# Side-chain replacements in a minibinder against ClpS

The target was the bacterial ATP-dependent Clp protease adapter protein ClpS.

Target sequence: MSNPDVPAREGQPDLAVQERTRTAHPRMYRVMLHNDDYTTMEYVVDVLMRHFGRSEPEALRIMLQVHHKGAGVAGVFTRDEAETRAAEVMDEARGRGFPLRLTTEPE

Starting binder sequence: SNLTPAEQEAADRASNRKSIKVFREYLKRLAKKSGEEGKIPQKIVEQLEELLDALAGLPFQDQEKVDELRDMFKAIIKNN

A model of the two together, with the target as the first chain:
């Protein structure tokens, strides 16, 4: 039998509020590369190109920022993508013996 | 940081030397590739100009070595 108790959609501001409060708004996150004394410059450039789609001149410029300012922006993504890429790069780096550290932060 | 100003200057100078070396090796590869494989895209040329400017602007940077890199770049672009 039909369910006559279903409320009308036009009169549901509480559902709209619940959707806004329960739905994650897309927020962009920076993936930050951090300087260390052991990871080679060549590997950092290679990571920026392979994992973040940077051209080699862009990767070199970001590598300069990492060395001079202590950190640089590898890329900007949704939160889940940023976290995934950061984790994948650190796993790869550890396999090569590098302590390269990446973090994510809101843009 | 825990570094004194003199130690920080020395660290900057060491980082600058490494960066110049890495960029010089890139330009050598680019020159060889450009002579063998064809023209460098204009987008890459523009990004290299920006990179040279960024490198020149670093504190305690060796400007004579940056000028050498600019000359290498100009020679590559003239042949492009």
């Amino acid at each position: 039998m039909s369910n006559p108790d279903v409320p009308a959609r036009e009169g549901q501001p509480d559902l709209a509020v619940q959707e806004r409060t329960r739905t994650a708004h897309p927020r962009m996150y920076r993936v930050m590369l951090h300087n260390d004394d052991y990871t080679t410059m060549e590997y950092v450039v290679d990571v920026l190109m392979r994992h973040f789609g940077r051209s080699e001149p862009e990767a070199l410029r970001i590598m300069l920022q990492v060395h001079h300012k202590g950190a640089g922006v590898a890329g900007v993504f949704t939160r889940d993508e940023a976290e995934t890429r950061a984790a994948e790069v650190m796993d790869e780096a550890r396999g090569r013996g590098f302590p390269l550290r990446l973090t994510t932060e809101p843009e | 940081s825990n570094l004194t100003p003199a130690e920080q200057e020395a660290a900057d100078r060491a980082s600058n030397r490494k960066s110049i070396k890495v960029f010089r090796e890139y330009l050598k590869r680019l020159a060889k590739k450009s002579g063998e494989e064809g023209k460098i895209p204009q987008k890459i040329v523009e990004q290299l100009e920006e990179l040279l400017d960024a490198l020149a602007g670093l504190p305690f940077q060796d400007q004579e070595k940056v000028d050498e890199l600019r000359d290498m770049f100009k020679a590559i672009i003239k042949n492009n």

All structures and outcomes described here were computed from predictions of the binding interface, and none was measured.

## Around target Met41, Leu64 and His68

Trial 1 made the replacement Val22Leu in the starting design, which served as the first template. Val22, in binder helix 1, rested against target Met41. The modelled interface deteriorated, and the template was kept. Leu22 only grazed target Arg61, Leu64, Gln65 and His68, while binder Gln47 lost its packing against target Pro57. The longer side chain probably fitted poorly beside Met41 and shifted the binder.

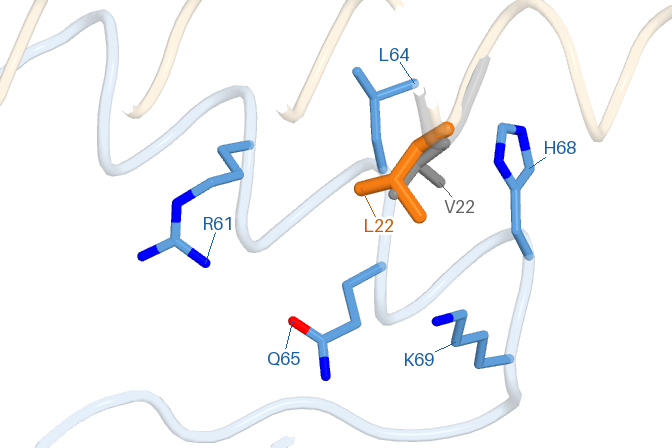
Val22Leu, with the old binder laid onto the new pose, showing the old side chain in gray, the new one in orange and target Arg61, Leu64, Gln65, His68 and Lys69 in blue. In every panel, a dashed line is a polar contact in that particular model; only those that persist from model to model count as bonds in the text.

Trial 2, Leu55Trp, changed a helix 2 residue that lay against target Leu64. By the model, this variant was far less likely to bind. It could not be placed reliably on the target, so its contacts were unknown. The bulky indole may have overfilled a spot where two leucines had met comfortably.

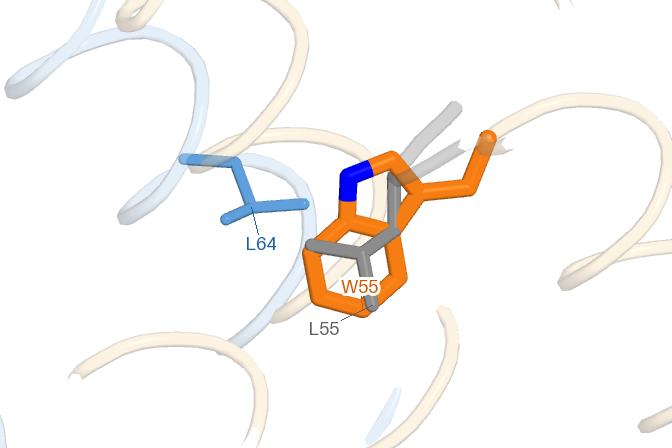
Leu55Trp beside target Leu64, with the variant laid onto the earlier design's pose.

Trial 3 tested Leu58Phe in the binder loop after helix 2, where the leucine touched target His68. The modelled interface deteriorated sharply, and no dependable arrangement of the complex emerged. Aromatic rings can stack on histidine, but a rigid, flat ring perhaps could not reproduce the fit of the branched leucine here.

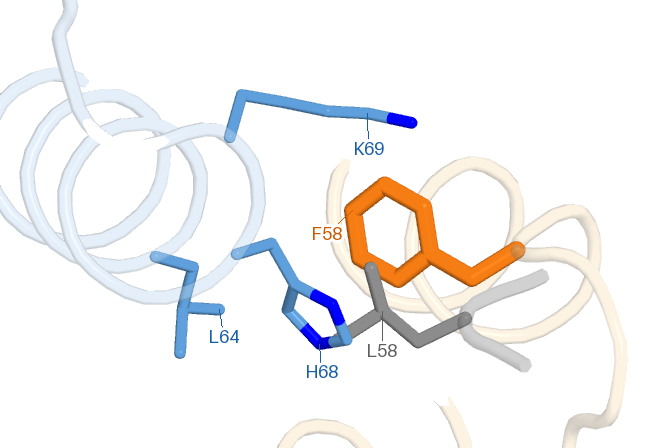
Leu58Phe with target Leu64, His68 and Lys69.

In trial 4, Lys18Asp replaced a helix 1 lysine that leaned on target Met41. The design became much less likely to bind, by the model, and its position on the target was uncertain. Lysine has a long hydrocarbon stem that can lie along methionine. Aspartate both shortened that reach and reversed the charge, and either change could have mattered.

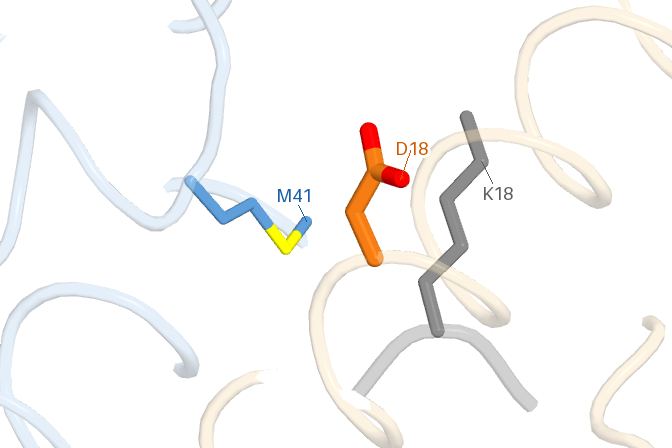
Lys18Asp next to target Met41.

## Along the target helix, from Glu56 to Leu64

Trial 5 introduced Gln47Glu in helix 2. The glutamine formed hydrogen bonds with target Ser55 and Glu58 and packed against Pro57 and Glu58. A large deterioration of the modelled interface followed, leaving no trustworthy view of the new contacts. Glutamate has nearly the shape of glutamine, so the likely causes were the loss of the amide's hydrogen-bond donor and a new negative charge beside target Glu58.

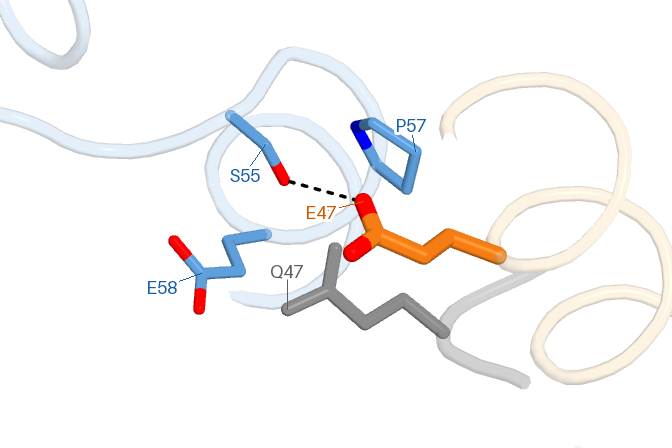
Gln47Glu with target Ser55, Pro57 and Glu58.

Trial 6 returned to the lysine that contacted target Met41, this time with Lys18Ala. The model rated this variant far less likely to bind and did not settle on a placement for it. Since a neutral residue also fared badly, the acidic charge in trial 4 was probably not the whole explanation. The position seemed to need lysine's length, its positive charge or both.

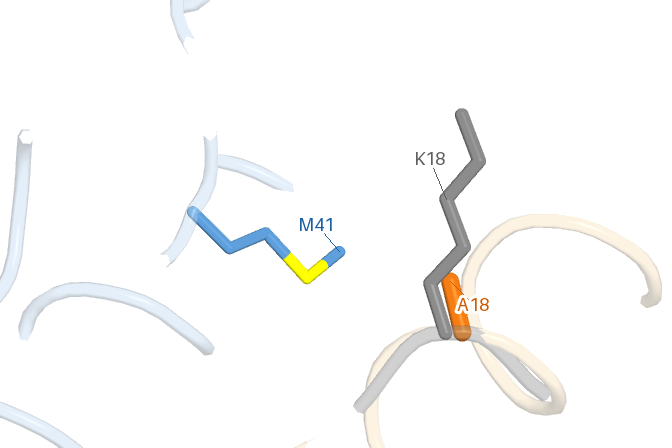
Lys18Ala next to target Met41.

Trial 7, Leu51Tyr, altered the helix 2 residue at the centre of the interface, nestled among target Pro57, Leu60, Arg61 and Leu64. The modelled interface deteriorated greatly, and the binding geometry was unresolved. A large ring tipped with a polar hydroxyl was plausibly hard to accommodate on this closely packed, mostly nonpolar surface.

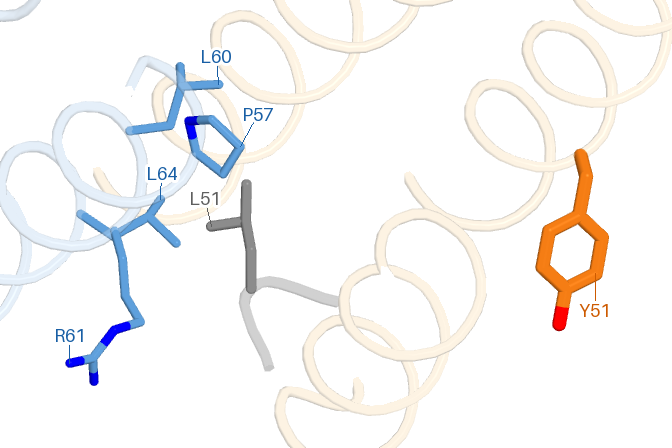
Leu51Tyr among target Pro57, Leu60, Arg61 and Leu64, with the variant laid onto the earlier design's pose.

Trial 8 made Tyr26Trp in helix 1, where the tyrosine lay across target Glu56, Pro57 and Leu60. Binding became much less likely, by the model, and the starting design remained the template. The prediction was too uncertain to assign contacts to the tryptophan. Its wider double ring may have held the two proteins apart.

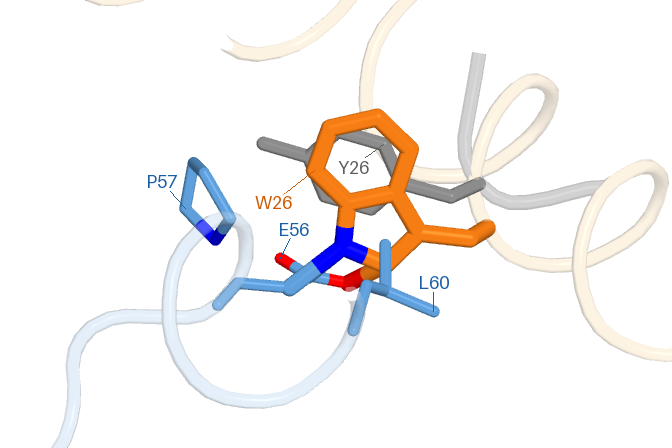
Tyr26Trp with target Glu56, Pro57 and Leu60.

## Binder helix 3 and the loop before it

Trial 9 tested Asp67Lys in helix 3, at a position with no consistent contact with the target. The modelled interface improved, and this variant became the template. Lys67 made no lasting contact either, so the contacts did not explain the gain. The charge reversal might have suited the acidic residues of the target at long range, or acted through the binder's own fold.

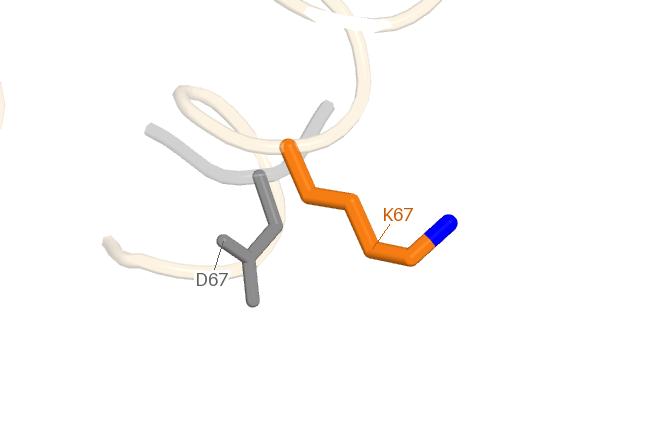
Asp67Lys, with no target residue near enough to be drawn.

Trial 10 applied Leu58Asn to the new template, replacing the loop leucine that met target His68. The result was far less likely to bind, by the model, and had no reliable docked position. Asparagine is close to leucine in size but polar. Taken with the phenylalanine of trial 3, this suggested that both the shape and the nonpolar character of leucine mattered.

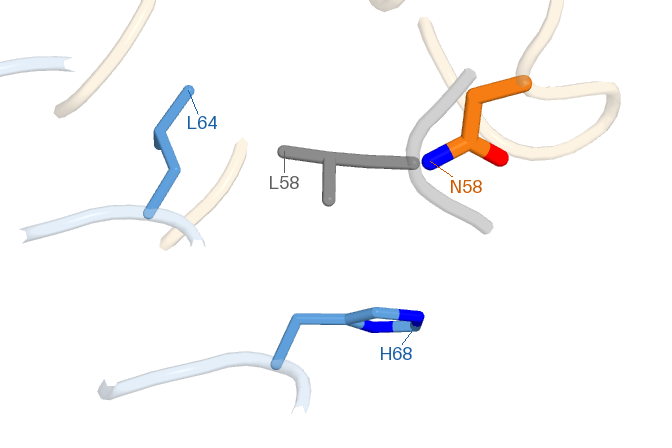
Leu58Asn near target Leu64 and His68, with the variant laid onto the earlier design's pose.

## Around target Pro57 and Leu60

In trial 11, Leu48Thr changed a helix 2 leucine that pressed against target Pro57. The modelled interface improved greatly, and the replacement joined Asp67Lys in the template. Thr48 only brushed Pro57, so the gain came with less direct contact at this position. The leucine may have crowded the proline, with the smaller threonine letting the neighbouring side chains sit better.

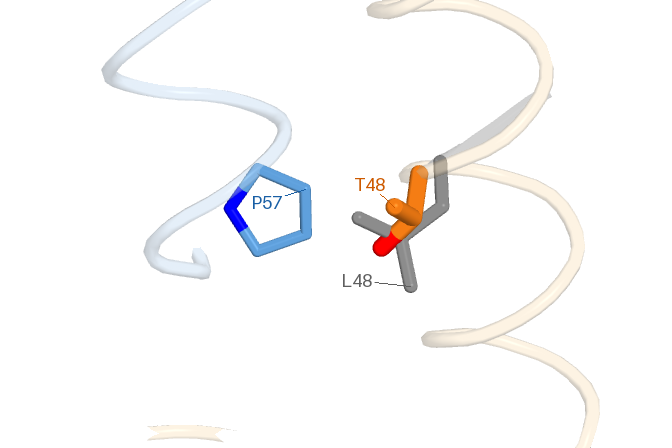
Leu48Thr beside target Pro57.

Trial 12, Gln47Lys, revisited the glutamine that hydrogen-bonded to target Ser55 and Glu58 and lay against Pro57 and Glu58. The model found the variant less likely to bind, and glutamine was retained. Lys47 preserved the packing and formed a salt bridge with Glu58, but the glutamine's hydrogen bonds were gone. With both an acidic and a basic replacement faring worse, the neutral amide's bonding pattern appeared to count for more than charge pairing.

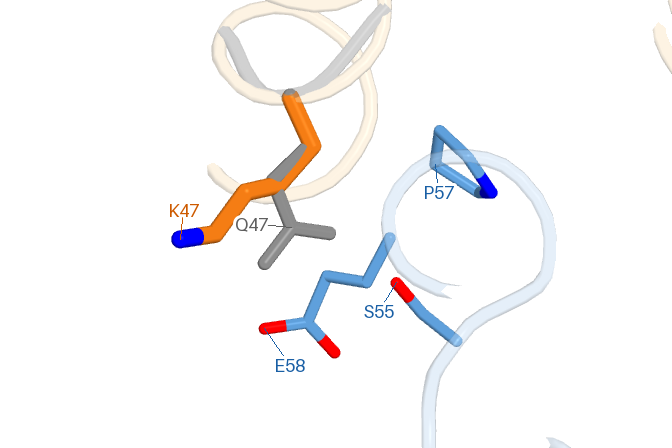
Gln47Lys with target Ser55, Pro57 and Glu58.

Trial 13 introduced Phe23Ile in helix 1, where the phenylalanine made only glancing contact with target Leu60. The design was more likely to bind, by the model, and was carried forward as the template. Ile23 fitted against both Leu60 and Leu64 of the target. Although smaller, the branched side chain probably meshed with these leucines better than the flat ring had.

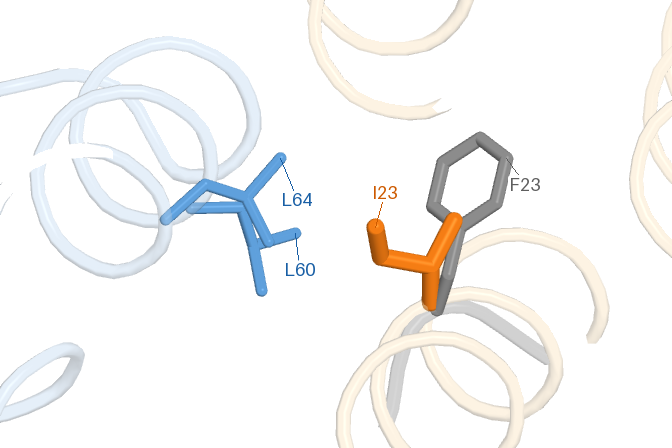
Phe23Ile with target Leu60 and Leu64.

Trial 14 made Tyr26Asp, removing the ring that covered target Glu56, Pro57 and Leu60. The modelled interface deteriorated severely, and the template stood. The binder adopted a different pose, in which Asp26 formed a salt bridge with target Arg61. A carboxylate was probably unwelcome between acidic Glu56 and nonpolar Leu60, and the new ion pair evidently did not compensate for the rearrangement.

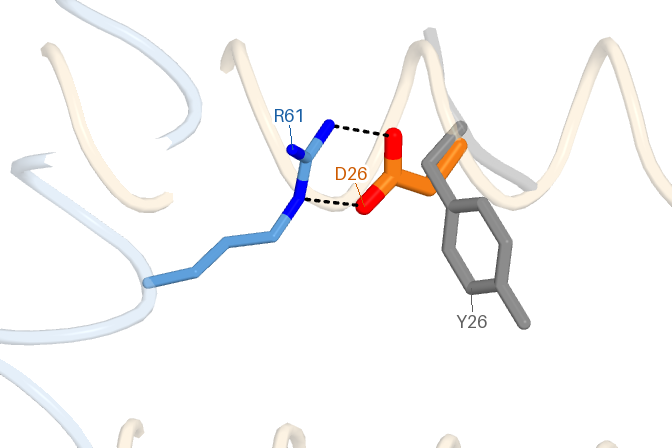
Tyr26Asp and target Arg61, with the old binder laid onto the new pose.

Trial 15 tested Leu51Phe at the central leucine, which in this template touched target Pro57, Leu60 and Arg61. Binding was less likely, by the model, so leucine stayed. Phe51 kept contact with Leu60 and Arg61 and reached Leu64, but lost Pro57. Together with the tyrosine of trial 7, this suggested that an aromatic ring fitted less well here even without a hydroxyl.

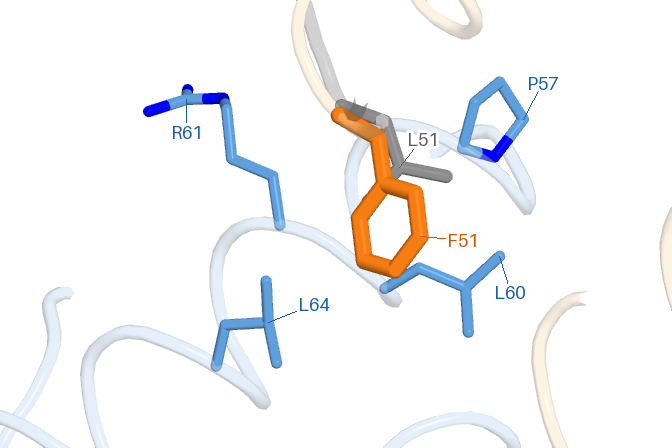
Leu51Phe among target Pro57, Leu60, Arg61 and Leu64.

Trial 16, Tyr26Ala, again replaced the tyrosine lying over target Glu56, Pro57 and Leu60. The variant was about as likely to bind as the template, by the model, and was not adopted. Ala26 touched only Glu56, so the ring's other contacts seemed dispensable in this template. Tryptophan and aspartate had therefore probably done harm through added bulk and charge, more than through the loss of tyrosine.

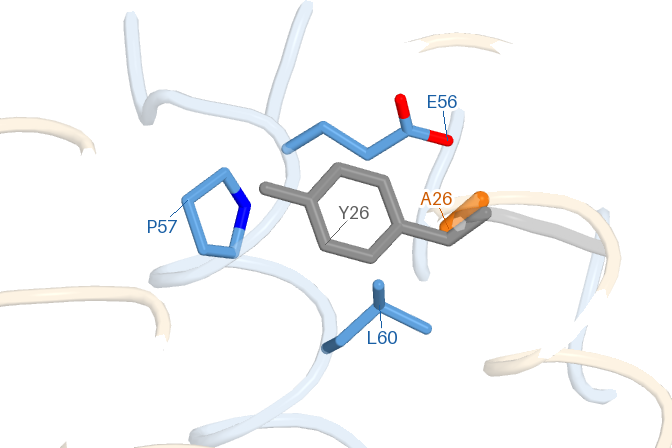
Tyr26Ala with target Glu56, Pro57 and Leu60.

## The whole interface

The best design of the series was Phe23Ile + Leu48Thr + Asp67Lys. By the model it was far more likely to bind than the starting design, and its interface was predicted with confidence.

Final binder sequence: SNLTPAEQEAADRASNRKSIKVIREYLKRLAKKSGEEGKIPQKIVEQTEELLDALAGLPFQDQEKVKELRDMFKAIIKNN

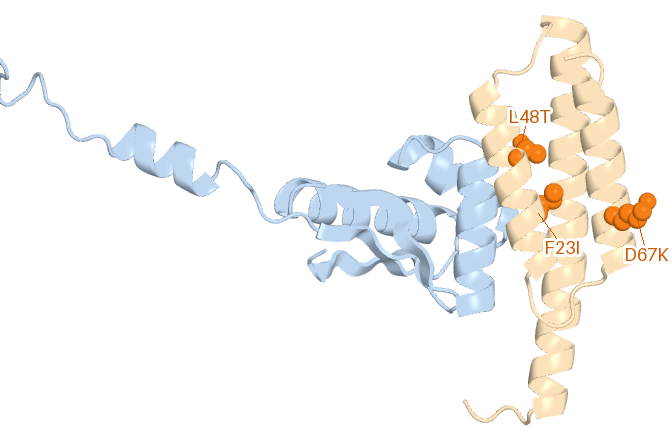
The whole final complex, with the target in pale blue, the binder in pale orange and the side chains of Phe23Ile + Leu48Thr + Asp67Lys as orange spheres.

The predictions favored medium-sized aliphatic side chains along the target helix: binder Leu51 against Pro57, Leu60 and Arg61, Ile23 against Leu60 and Leu64, Leu55 against Leu64, and Leu58 against His68. Beside target Met41, they preferred the long Lys18 and the compact Val22. At target Ser55 and Glu58, they preferred the neutral amide of Gln47. Binder Arg29 formed a salt bridge with target Glu56, while binder Ile44 and Pro59 touched target Pro57 and His68 respectively, but these positions were never varied.

The predictions also favored the smaller threonine over leucine at binder position 48, and lysine over aspartate at position 67, away from the contact surface. Position 26 accepted either tyrosine or alanine. The changes to avoid, by the model, were added bulk at positions 22, 26, 51, 55 and 58, a short side chain at 18, a polar one at 58, an acid at 26 and either charge at 47.